# Side-chain swaps in a minibinder against a DinB-like protein

A phenylalanine on a target helix is the landmark of this site, which also takes in a proline-rich loop. The target is a DinB-like domain-containing protein from Exiguobacterium, and its partner is an 87-residue minibinder. Every structure and binding effect here is computed rather than measured.

Target sequence: MMDNLFAFYLQELNHYRPDELIHHLDHDTWSISQMYDHLIMVSHEYLDEVEACQFAPVTESGKSPFGEQLFAAGAFPATPIRLPDAMNAPPDETDQVERLRSRWRQLMDRHATLATIAQSTASDQKTRHGGIGWLNAAEWYALVSYHLAHHQHQKRRLDAALANRT

Starting binder: SSRRKRRLVNRILFKFLRFLKSVFGDDRDNPDAFPINAEELADLIEALVDEINEETIQKVKNYFSGLPPDIVELIVPILIEIIKELQ

Predicted structure:
Amino acid sequence: MMDNLFAFYLQELNHYRPDELIHHLDHDTWSISQMYDHLIMVSHEYLDEVEACQFAPVTESGKSPFGEQLFAAGAFPATPIRLPDAMNAPPDETDQVERLRSRWRQLMDRHATLATIAQSTASDQKTRHGGIGWLNAAEWYALVSYHLAHHQHQKRRLDAALANRT
Amino acid sequence: SSRRKRRLVNRILFKFLRFLKSVFGDDRDNPDAFPINAEELADLIEALVDEINEETIQKVKNYFSGLPPDIVELIVPILIEIIKELQ
């Protein structure tokens, strides 16, 4: 269903020069390449949980109240929050677009491969997300698309900043 | 002891910040993003560790008053649960 969003991010890589991939608006801001690395790493983490659900015990435990609201909306909250710098090692950075393109295609292939597993794994086999609660394979799989959609606003701001630079 | 209390407050702080990250992400490039200040939040957590009551809970809600009220009502109970779990 979200193949268009994966294709969108892939096609957007055609537009960045090497210096743009690693440009920072200020020292607290990610570059475009760091945003892509973050999207790739988090997506693989969610897909790891899709796979883990196949071997997870059955549980009656469910989503947290926050998780219920997130899935009812089908989206991460739009509310923007900025965390303290100490919370994160920054994502990896590269000025080589082909490294990002290769990693993105690998992610797209994995996402497509796991679609059937996400659908067919028993809905009461779950693993735990620290904030959203107990999720089954289909729910973990859906988070990939929700997360990609969530970061579109960040991408738009970074692109605008790059355009103003020139 | 105050050293033990500082360690407890930091454990609570990091667990709550990881929860916020996992749900909201980190919107570093957005000038409208609500900025979480680690020192201010640690002070609020310390007050809650000393005593959870209407006054200390309201101070936390006031700190988060720049967020939508429905978001505040969802995240503050999670902070309280973390405090109770680790204490």

Each design is built on and compared with the template, meaning the best binder so far. Swaps are always in the binder, and target residues are labelled as such.

## D26I/A33D

Following D26I/A33D, the complex is predicted to be less stable. In the template, loop residue D26 hydrogen-bonds to target N88 and the target L83 backbone, while A33 rests against target P80 and I81. The variant cannot be placed reliably. Losing a hydrogen-bonding side chain or adding charge beside nonpolar residues could each be responsible.

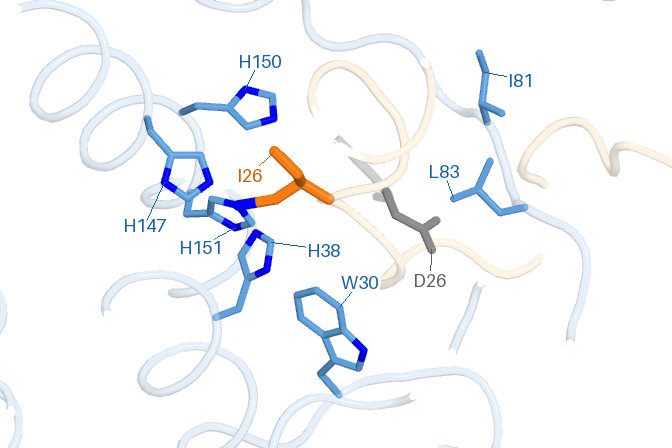
D26I near target I81, L83 and H150, with the old side chain gray, the new one orange and target residues blue. Only one of the repeated predictions is pictured each time, with dashes for its possible hydrogen bonds; the discussion ignores those that don't recur across predictions.

## F34V

Our calculations indicate that F34V favors complex formation. This loop position makes backbone hydrogen bonds with target P80 and R82 either way, so the smaller, beta-branched valine may simply suit that pairing better. Elsewhere, F14 gains target A86 and L74 gains target Q69. F34V joins the template.

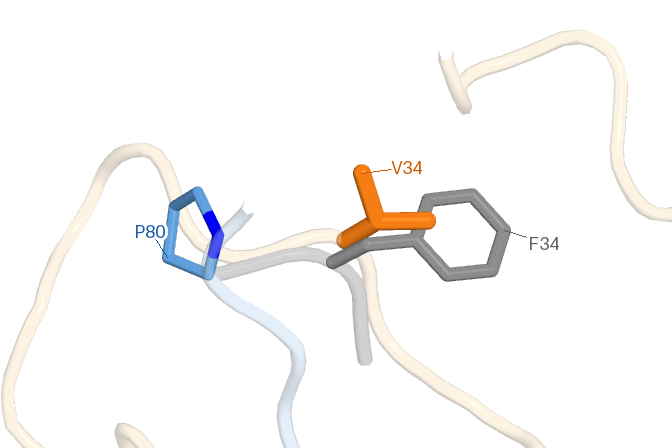
F34V beside target P80.

## F19L/I36L

F19L/I36L is a predicted regression from the template. F19, in helix 1, lies against target F66 and G131, while loop residue I36 pairs backbones with target R82 and touches target P84. No dependable pose emerges. Both swaps stay hydrophobic, which suggests that shape matters at one position or both.

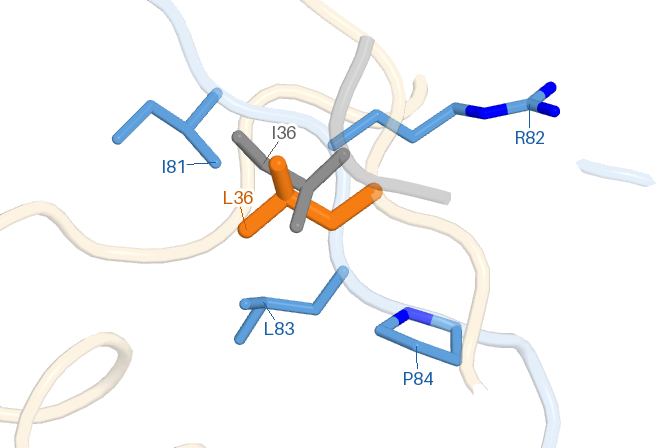
I36L alongside target I81, R82, L83 and P84.

## R18K/D32N

Bearing R18K/D32N, the binder is expected to bind about as strongly. R18, in helix 1, leans on target M87, which lysine only grazes, and loop position 32 skims target P80 either way. A new hydrogen bond from S22 to target H129 may offset the lost packing. Neither swap is kept.

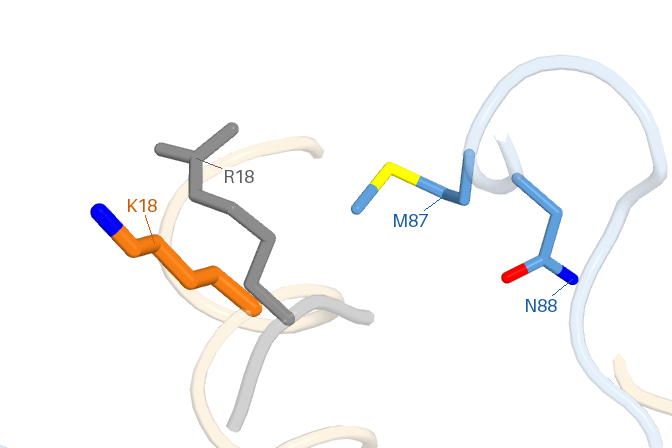
R18K near target M87 and N88.

## V23Q/D27W

In this binder, V23Q/D27W sharply reduces predicted binding. V23, in helix 1, sits against target F66 and P77, and loop residue D27 forms a salt bridge with target R157. The variant has no trustworthy pose, but a polar amide in a greasy patch and a bulky ring replacing a charge are both plausible liabilities.

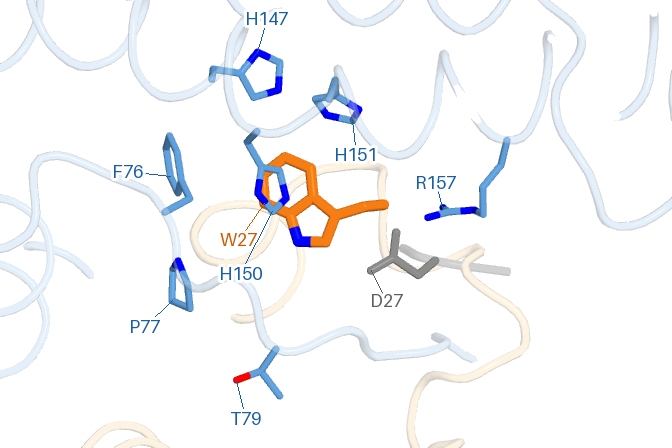
D27W laid onto the template's pose, near target F76, H150 and R157.

## R18T/V23L

For modelled binding, R18T/V23L is strongly detrimental. The swaps alter helix 1 where R18 meets target M87 and V23 meets target F66 and P77. Threonine may be too short or leucine too bulky, though without a reliable pose both remain guesses.

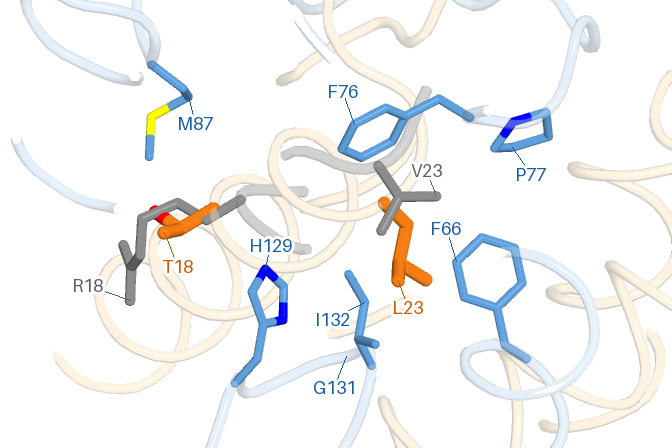
V23L and R18T with target F66, F76, P77 and M87.

## S22I

Following S22I, the computed complex is less stable. This helix 1 serine only brushes target Y46, F76 and H129, and isoleucine adds just a glancing contact with target H147. F14 loses target A86, but the contacts offer no clear explanation.

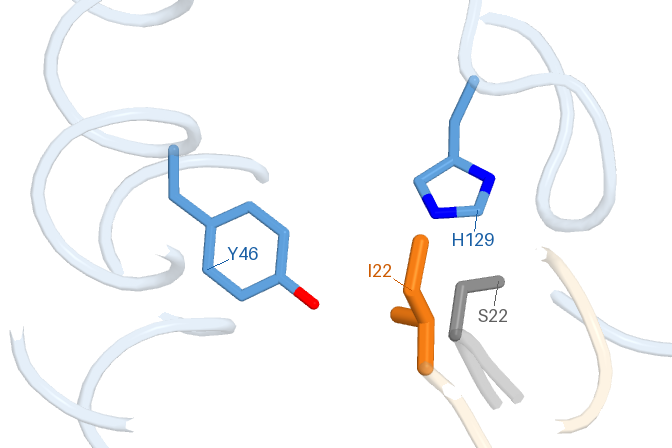
S22I near target Y46 and H129.

## F24M

The calculations indicate that F24M disfavors complex formation. F24, in helix 1, nestles among target F66, P77, T79 and I81. Methionine keeps the backbone hydrogen bond to target H150 but loses target F66 and T79. A broad ring probably fills this space better than a flexible chain.

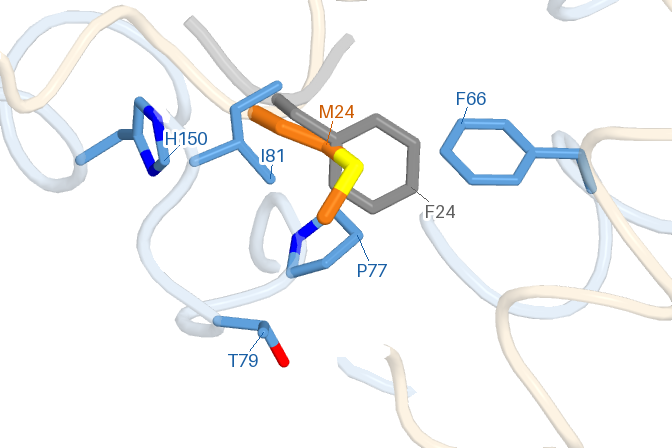
F24M among target F66, P77, T79, I81 and H150.

## N30S/I71L

N30S/I71L is a large predicted improvement on the template. Loop position 30 trades contact with target R157 for target P80 and a backbone hydrogen bond to target R82. In helix 4, I71 hardly reaches the target, whereas leucine settles onto the nonpolar target residues F66 and P77. Either swap could drive the gain, and both carry forward.

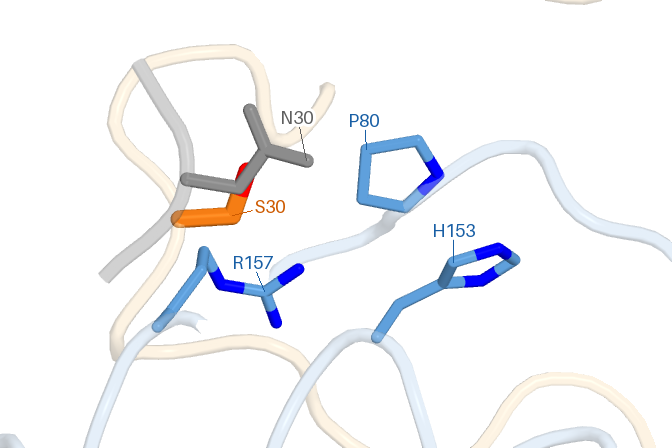
N30S near target P80, H153 and R157.

## V34F

With V34F restoring the phenylalanine, the binder is predicted to bind less strongly. Backbone pairing with target P80 and R82 survives, but F14 loses target M87, V23 loses target I132, and K15 approaches the like-charged target R128. The ring may shift how helix 1 sits, so valine stays.

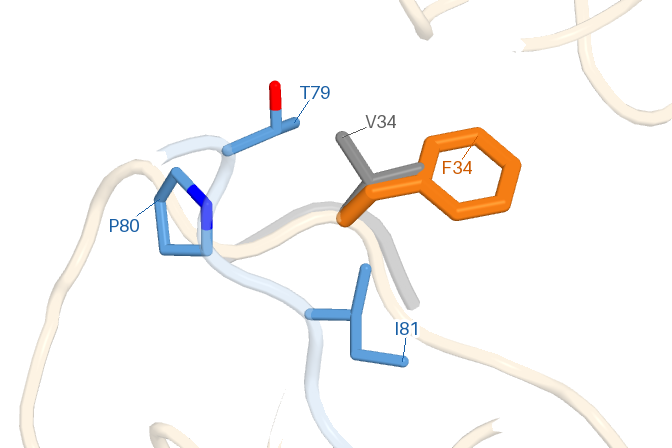
V34F beside target T79, P80 and I81.

## F64L

In this binder, F64L leaves computed binding essentially unaltered. Neither side chain at this helix 3 position keeps in touch with the target, which fits the result. The template is unchanged.

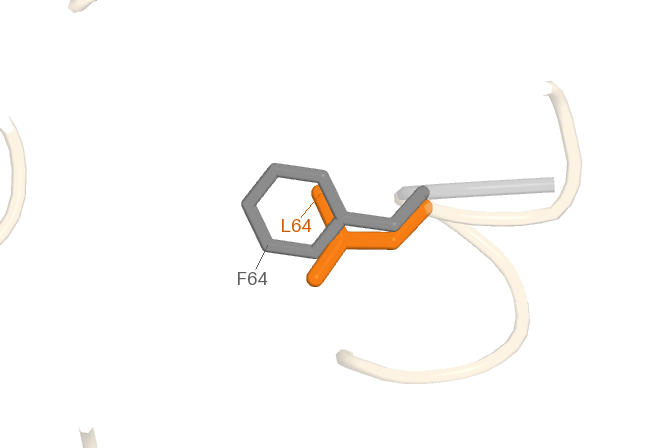
F64L, with no target residue close enough to draw.

## D27L

For binding to the target, D27L is predicted to be detrimental. Leucine still touches target P80 and adds target Q154, but the backbone pairing with target I81 disappears. Neighbors D26 and R28 also lose their hydrogen bonds to the target L83 backbone, suggesting that aspartate helps organize this binder loop.

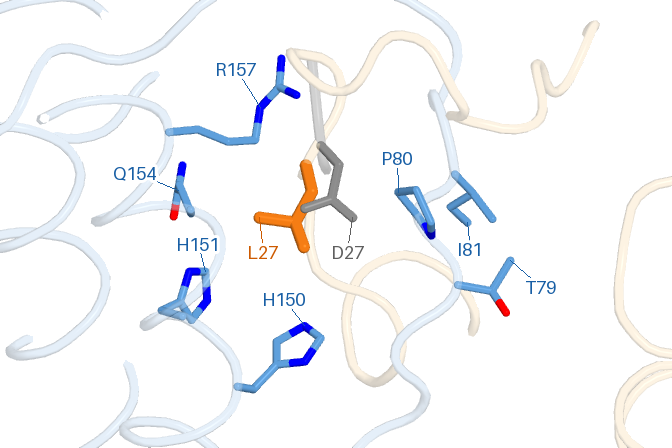
D27L near target P80, I81, Q154 and R157.

## L67H

Following L67H, the modelled complex is much less stable. Both side chains at this loop position merely graze target T79 and I81, so local contacts don't explain the size of the drop. The effect may be indirect, since K21 loses its hydrogen bond to the target M87 backbone and R28 leaves target N88.

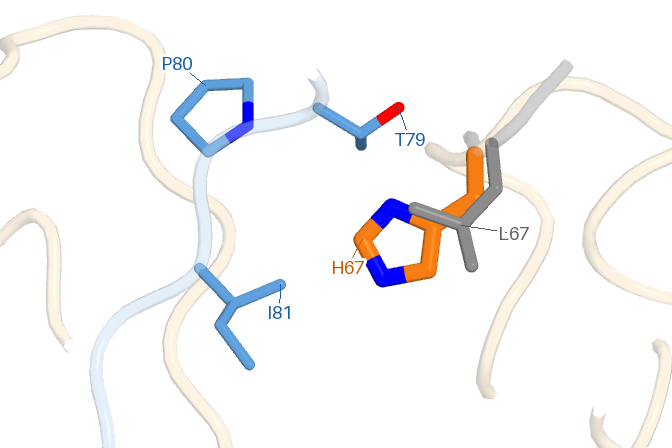
L67H beside target T79, P80 and I81.

## I36F

Our calculations have I36F disfavoring complex formation. Isoleucine fits against target I81, L83 and P84. Phenylalanine keeps the backbone pairing with target R82, but its packing shrinks to target I81. The bigger ring apparently matches this stretch of target loop less well.

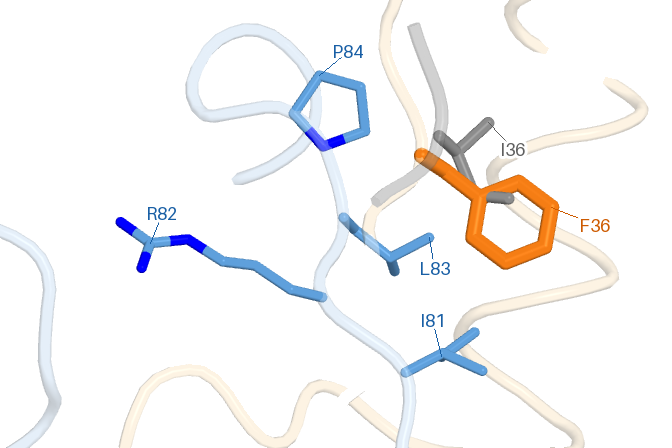
I36F alongside target I81, R82, L83 and P84.

## S30W/V34Y

S30W/V34Y is a large computed regression from the template. Tryptophan reaches target H153 but gives up the backbone hydrogen bond to target R82, while tyrosine keeps its backbone pairing and adds target I81. Meanwhile V23 loses target I132 and L71 loses target P77, so extra bulk in the loop may unseat packing elsewhere.

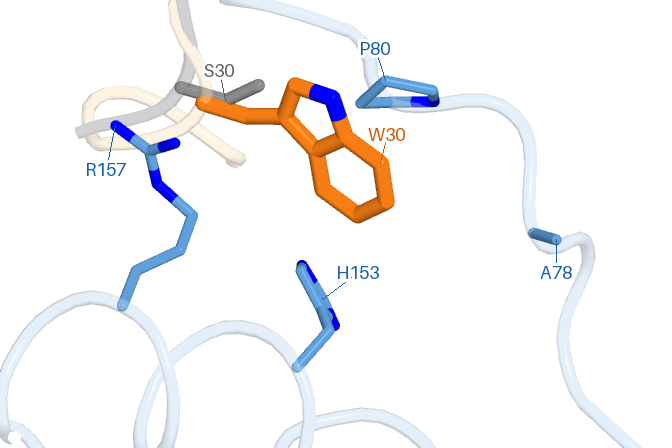
S30W near target A78, P80, H153 and R157.

## I52P/F64L

Bearing I52P/F64L, the binder is expected to bind more strongly. Neither position has a lasting target contact before or after, though R18 now meets target M87. F64L alone is neutral on the same template, which points to I52P or the combination. Proline might stiffen its loop, but the contacts cannot show that. Both swaps are kept.

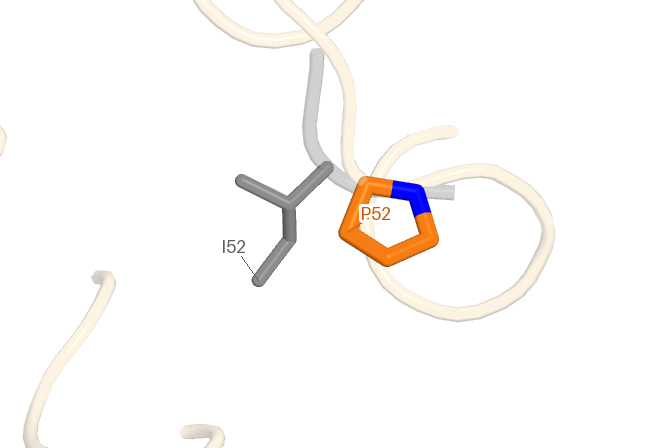
I52P, with no target residue near enough to appear.

## F19I/V34E

In this binder, F19I/V34E greatly reduces predicted binding. Position 19 exchanges target F66 and G131 for target G130, and glutamate at 34 loses the backbone pairing with target P80 and R82. An aromatic contact and a loop anchor go together, so their costs cannot be separated.

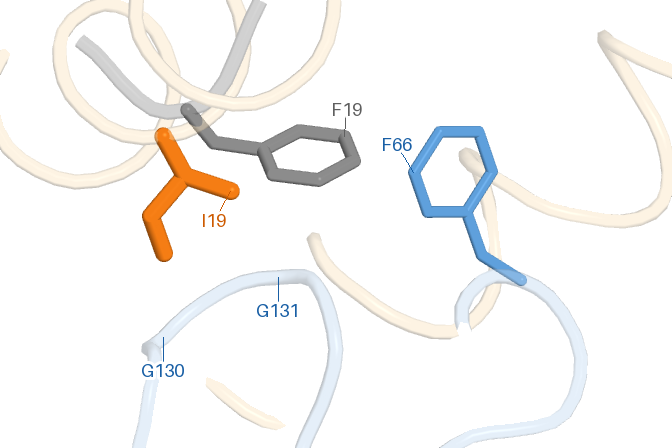
F19I near target F66, G130 and G131.

## The best design and what this target wants

The best design carries N30S/F34V/I52P/F64L/I71L. It is predicted to bind far better than the starting variant, and its interface is modelled with confidence.

Final binder: SSRRKRRLVNRILFKFLRFLKSVFGDDRDSPDAVPINAEELADLIEALVDEPNEETIQKVKNYLSGLPPDLVELIVPILIEIIKELQ

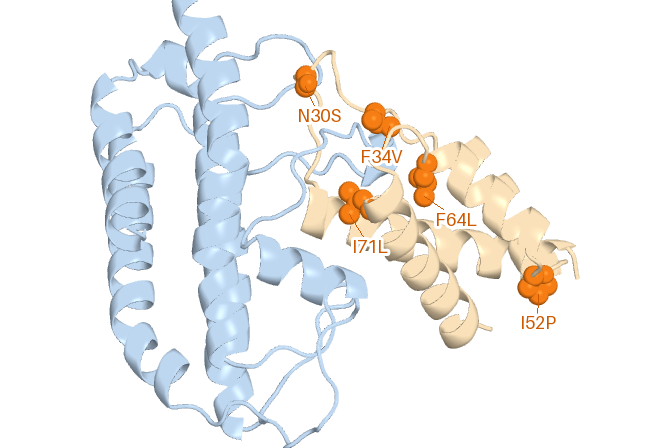
The whole final complex, with the target pale blue, the binder pale orange and side chains that differ from the start as orange spheres.

The predictions favor a well-fitted hydrophobic face around target F66 and P77: aromatic F19 and F24, compact V23, and L71 supported by L74, I75 and I78. Binder residues F14, L17 and R18 cover target M87.

Along target P80 to P84, they favor backbone pairing through D27, V34 and I36, with aspartate at 27 and beta-branched nonpolar side chains at 34 and 36. D26 hydrogen-bonds to the target backbone, D27 and D29 pair with target R157, and R28 pairs with target D85. The models also prefer a small residue at 30, leucine at 67 and, away from the interface, P52 alongside L64. The preferences at 19, 23, 26, 30 and 71 come only from paired swaps, so hold them more loosely.

On these predictions, avoid aromatic bulk at binder positions 30, 34 and 36, hydrophobic replacements for S22, D26 or D27, and polar or charged groups at 23, 33, 34 and 67.